The starting design is an antibody Fv, made of a VH and a VL chain, and it has no reliably modelled position on its target, a host attachment protein from Pseudomonadota. All structures and binding outcomes here come from computational prediction, and none has been measured in an experiment.

Target sequence: MKTTWIVVAESARARIFARSGSKGKLREITDLAHPESRLHDRELTSDLPGRTSDSHGRRHSMEQASDPHEHEADTFAVEVARCIDRGQREGGFDSLVLMAPPKFLGQLRTELSDSARGALVAELDKNLVEVDKKTLERHLSALLQ

Starting design: VH: QVQLQESGPGLVAPSQSLSITCTVSGFSSTYDNDNWVRQPPGKGLEWLGMIRYNGKTNYNSALKSRLSISKDNSKSQVFLKMNSLHTDDTARYYCARALFFYLDYWGQGTTLTVSS VL: DIVLTQSPASLSASVGETVTITCRASGNLLNTLAWYQQKQGKSPQLLVYYASNLADGVPSRFSGSGSGTQYSLKINSLQPDDFGSYYCQHAEGFILTFGGGTKLEIK

Residues are numbered sequentially along each chain, not by an antibody scheme. Each mutant is made from the running best and compared with it.

Q: What does VL E92I, in CDR-L3, do?

A: Predicted binding is reduced, and the starting design remains the running best. A hydrophobic side chain replaces an acidic one, but neither version settles into a dependable pose, so contacts cannot explain the difference.

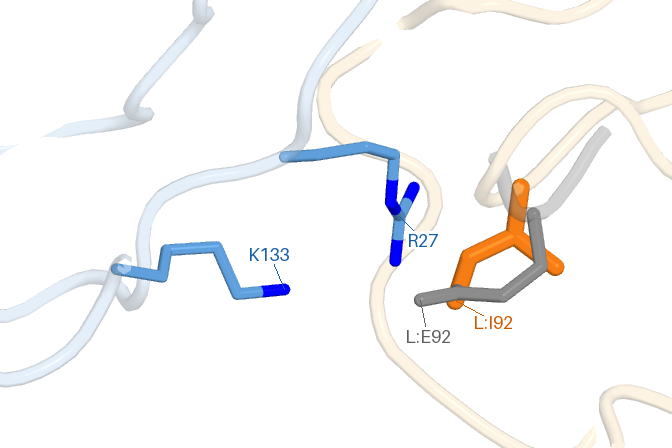
VL E92I with target R27 and K133; in all close-ups the old side chain is gray, the new one orange and the target's residues blue. The close-ups each come from a single predicted structure, whose polar contacts are dashed; the text follows the consensus of the predictions, so the two can differ.

Q: How does VH N54S, in CDR-H2, fare?

A: The modelled interface improves greatly, and this mutant becomes the running best. The Fv now takes a confident pose, with the smaller serine just grazing D31 and A33 on a target strand. Such faint contact hardly explains the gain, though serine may suit the loop's shape better than asparagine.

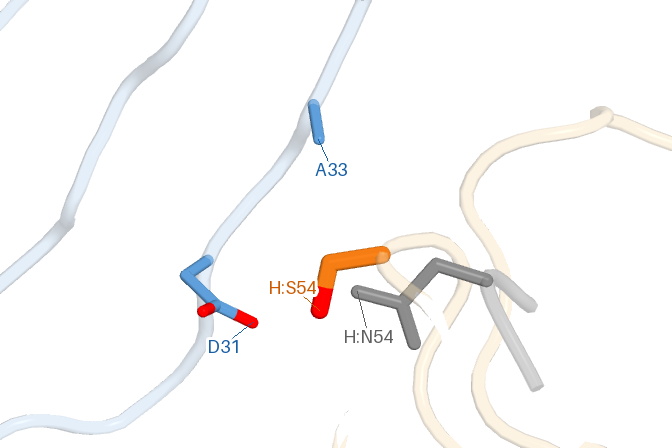
VH N54S with target D31 and A33.

Q: What follows from VL N53S, in CDR-L2?

A: Predicted binding is essentially unchanged, so N53 stays. Asparagine and serine both hydrogen-bond to the backbone of target E90, which lies in a helix. Either small polar side chain seems able to do this job.

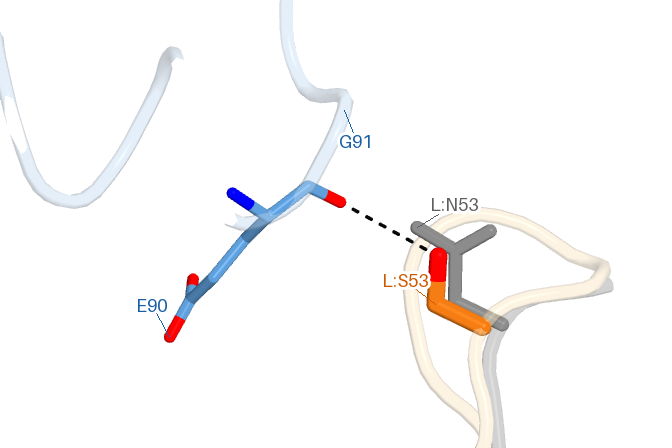
VL N53S with target E90 and G91.

Q: What happens with VH Y102E, in CDR-H3?

A: Predicted binding is sharply reduced, and Y102 is kept. The tyrosine hydrogen-bonds to target E90, whereas the mutant has no reliable pose. Glutamate cannot donate that bond as the hydroxyl does, and its negative charge would probably be repelled by E90.

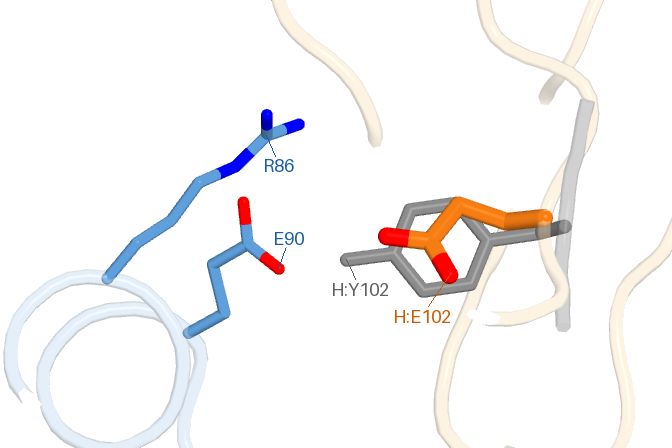
VH Y102E with target R86 and E90.

Q: What is the effect of VL Y50G, in CDR-L2?

A: The modelled interface deteriorates severely, and the mutation is dropped. The tyrosine rests against G92 in a target loop, and without it the pose becomes uncertain. A target glycine leaves its backbone exposed for a flat ring to cover, and that cover is probably what the mutant misses.

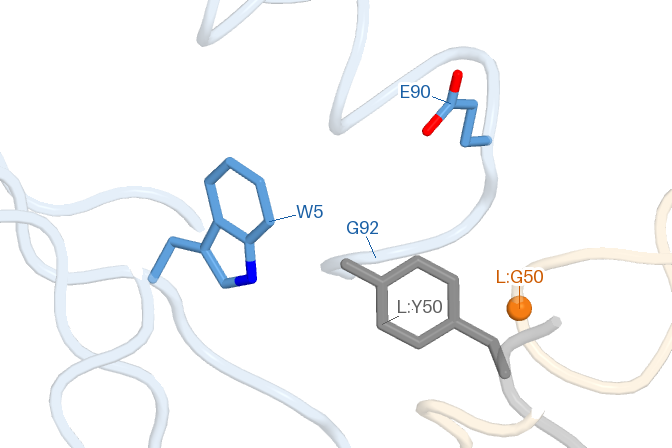
VL Y50G with target W5, E90 and G92.

Q: How does VL T32Q, in CDR-L1, turn out?

A: Predicted binding is improved, and Q32 joins the running best. Threonine hydrogen-bonds to target R27, while the longer glutamine gives up that bond and only brushes A18 and I29 on the target's strands. These contacts do not account for the gain.

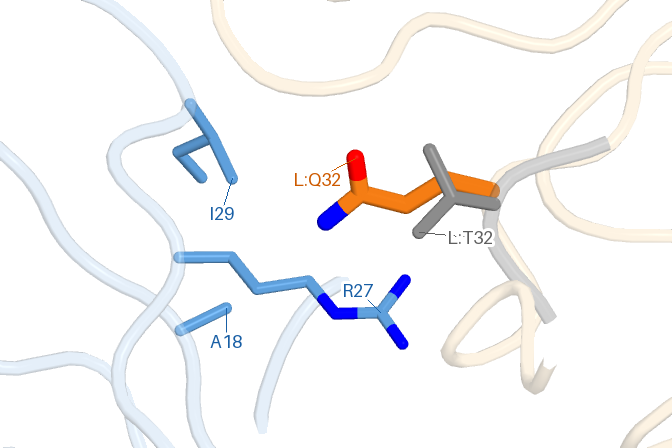
VL T32Q with target A18, R27 and I29.

Q: What does VH Y31N, in CDR-H1, do?

A: The modelled interface improves, and the mutation is carried forward. Tyrosine lies against target L32, A33, F76 and E79 and hydrogen-bonds to H34. Asparagine keeps only the packing on L32 but adds a hydrogen bond to the backbone of A33. A compact amide that pairs with the strand's backbone may fit here better than a wide ring.

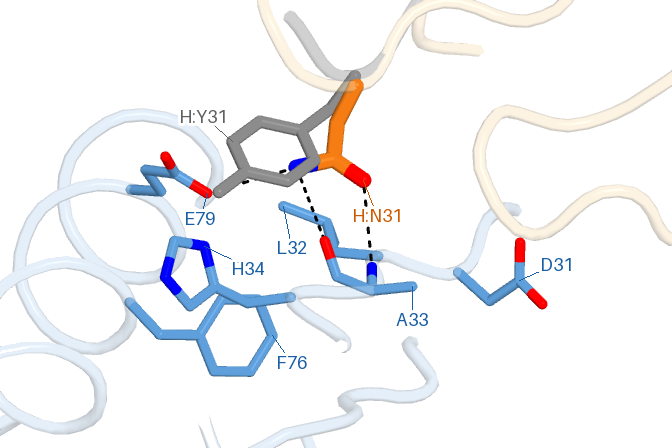
VH Y31N with target D31, L32, A33, H34, F76 and E79.

Q: What about VH N31S, at the same position?

A: Predicted binding is reduced, so N31 remains. Serine still touches target L32 but loses the bond to the A33 backbone, perhaps because it is too short. Elsewhere, VH T30 gains a hydrogen bond to target E79, and VL F94 loses contact with target I29. The new bond apparently does not make up for the losses.

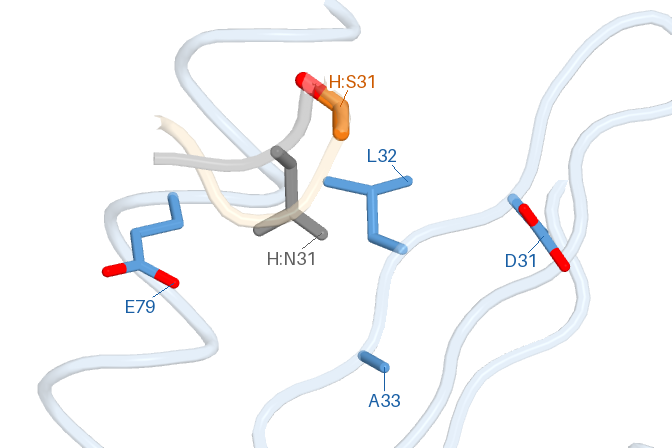
VH N31S with target D31, L32, A33 and E79.

Q: And what about VH N31I?

A: The modelled interface deteriorates badly, and N31 again stays. Isoleucine also packs against target L32, but its side chain cannot hydrogen-bond to A33. Tyrosine, serine and isoleucine all reach L32 yet trail asparagine, which suggests that the backbone bond sets asparagine apart. Isoleucine, the only one with no polar group, may also crowd the strand with its branched shape.

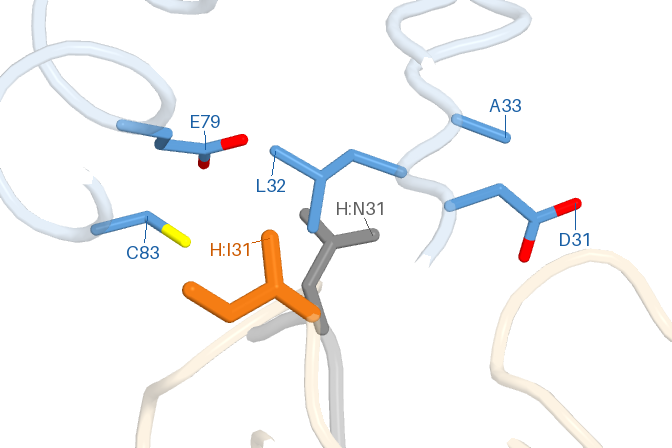
VH N31I with target D31, L32, A33, E79 and C83.

Q: What comes of VH N33W, in CDR-H1?

A: Predicted binding is greatly reduced, and the running best keeps N33. Asparagine makes only glancing contact with target T30, and tryptophan, for all its size, merely skims I29 and T30. The contacts show no clear cause, but the large ring may disturb the neighbouring binder loops.

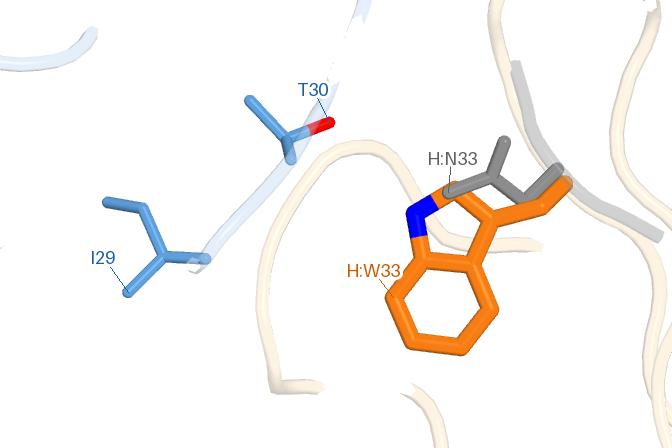
VH N33W with target I29 and T30.

Q: How does VL E92D, in CDR-L3, fare?

A: Predicted binding is about unchanged, and E92 is retained. Glutamate packs against target R27 and forms a salt bridge with it, while aspartate, one carbon shorter, hardly reaches it. VL F94 also loses its packing on target I29. The salt bridge therefore seems dispensable, at least while a negative charge remains nearby.

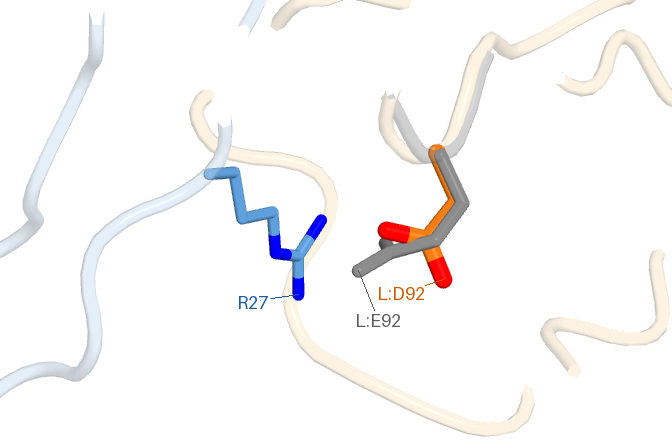
VL E92D with target R27.

Q: What happens with VL L29I, in CDR-L1?

A: The modelled interface deteriorates, so L29 stays. Both isomers make only marginal contact with target R27, which leaves the result unexplained. Moving the branch closer to the backbone might alter how the loop is supported.

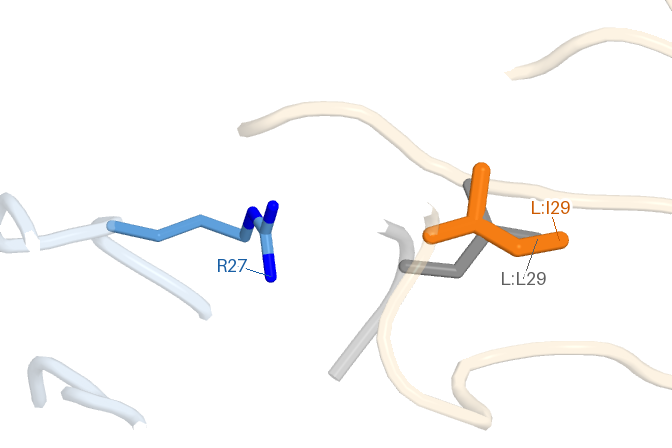
VL L29I with target R27.

Q: What is the effect of VH N31T + VL Y50T, in CDR-H1 and CDR-L2?

A: Predicted binding is reduced by a wide margin, and neither mutation is kept. In the running best, VH N31 packs on target L32 and bonds to the A33 backbone, while VL Y50 lies against target E90 and G92. The double mutant cannot be placed with confidence. Other replacements at each position are harmful on their own, so either threonine, or both, could be responsible.

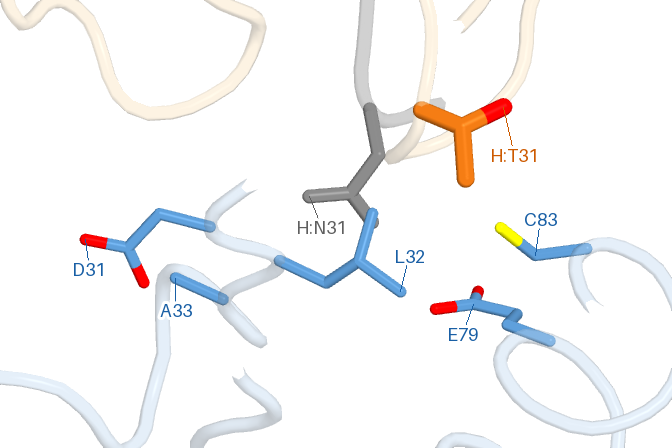
VH N31T with target D31, L32, A33, E79 and C83.

Q: What does VL N28Y, in CDR-L1, do?

A: Predicted binding is effectively unchanged, and N28 remains. Both residues hydrogen-bond to target R27 through their own backbone, which needs no particular side chain. Tyrosine adds packing and a hydrogen bond to target S20, with no evident benefit.

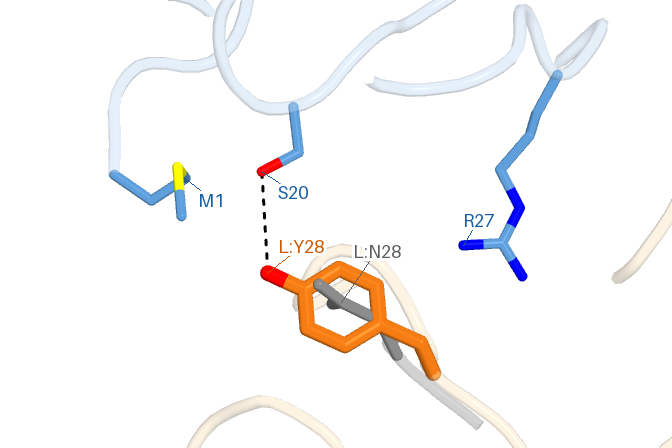
VL N28Y with target M1, S20 and R27.

Q: How does VL L30I + Y49K, in CDR-L1 and the framework respectively, turn out?

A: The modelled interface improves, and both mutations enter the running best. Isoleucine keeps leucine's packing on target A18, S20 and R27 and extends it to T3 and R19, covering more of the strands. Lysine packs on target E90 as tyrosine does, and its positive charge adds a salt bridge.

Nearby, VL N31 gains a hydrogen bond to the backbone of target G92, and VL N53 gains packing on target E90. Wider packing and charge pairing could both help, but neither mutation is tested alone.

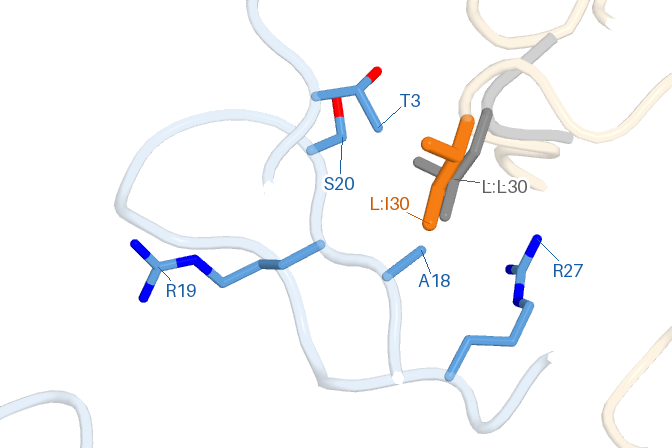
VL L30I with target T3, A18, R19, S20 and R27.

Q: What follows from VH F100L, in CDR-H3?

A: Predicted binding is roughly unchanged, so F100 is kept. Phenylalanine spans target W5 and T30 on the strands and C83 and R86 on the helix. Leucine holds only W5 and T30, and VL K49 now sits near the like charge of target R86. Hydrophobic contact with the two strand residues may be enough here.

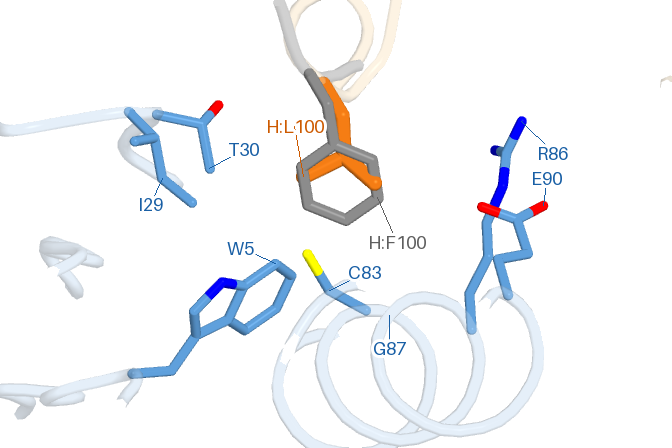
VH F100L with target W5, I29, T30, C83, R86, G87 and E90.

Q: What comes of VL G93S, in CDR-L3?

A: The modelled interface holds about steady, and G93 stays. Glycine lightly touches target R27 and E28, and serine grazes only E28. There seems to be room for a small side chain but little for it to do.

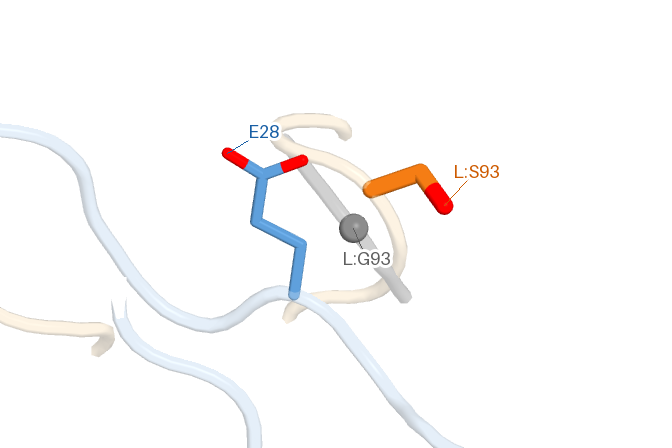
VL G93S with target E28.

The best design overall carries VH Y31N + N54S and VL L30I + T32Q + Y49K. Its predicted binding is greatly improved over the start, and its interface is modelled with confidence.

Final design: VH: QVQLQESGPGLVAPSQSLSITCTVSGFSSTNDNDNWVRQPPGKGLEWLGMIRYSGKTNYNSALKSRLSISKDNSKSQVFLKMNSLHTDDTARYYCARALFFYLDYWGQGTTLTVSS VL: DIVLTQSPASLSASVGETVTITCRASGNLINQLAWYQQKQGKSPQLLVKYASNLADGVPSRFSGSGSGTQYSLKINSLQPDDFGSYYCQHAEGFILTFGGGTKLEIK

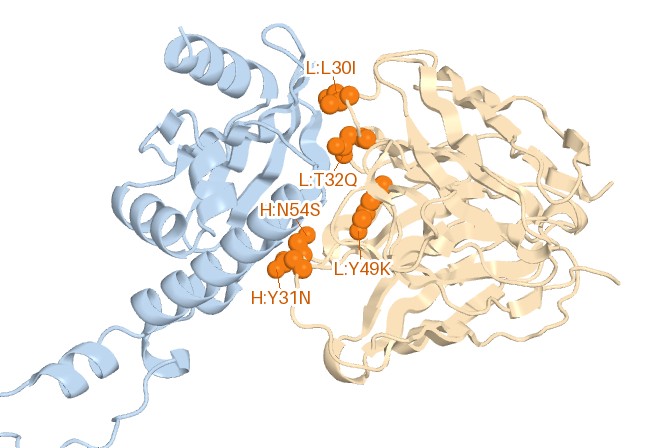
The whole final complex, with the target pale blue, the binder pale orange and the side chains that differ from the start as orange spheres.

The predictions favor a binder that covers both the target's strand from R27 to A33 and its helix and loop from C83 to G92. Along the strand, they favor asparagine at VH 31 to bond with the A33 backbone, with a small serine at VH 54 nearby. In the final model, VH R52 also pairs with target D31, VH L99 bonds through its backbone to target T30, and VL F94 packs along the strand, though these positions are untested. VH 100 takes either phenylalanine or leucine against target W5 and T30.

Around target E90, the predictions favor tyrosine at VH 102 as a hydrogen-bond donor, tyrosine at VL 50 to cover the adjoining loop, and a small polar residue at VL 53. Lysine at VL 49 is favored together with isoleucine at VL 30, which packs on the target's strands. Glutamine at VL 32 and leucine at VL 29 are preferred for reasons the contacts do not reveal.

The changes to avoid are an acid at VH 102, loss of the ring at VL 50, a bulky tryptophan at VH 33 and a purely hydrophobic side chain at VH 31. Extra contacts alone, as with tyrosine at VL 28, do not ensure better predicted binding.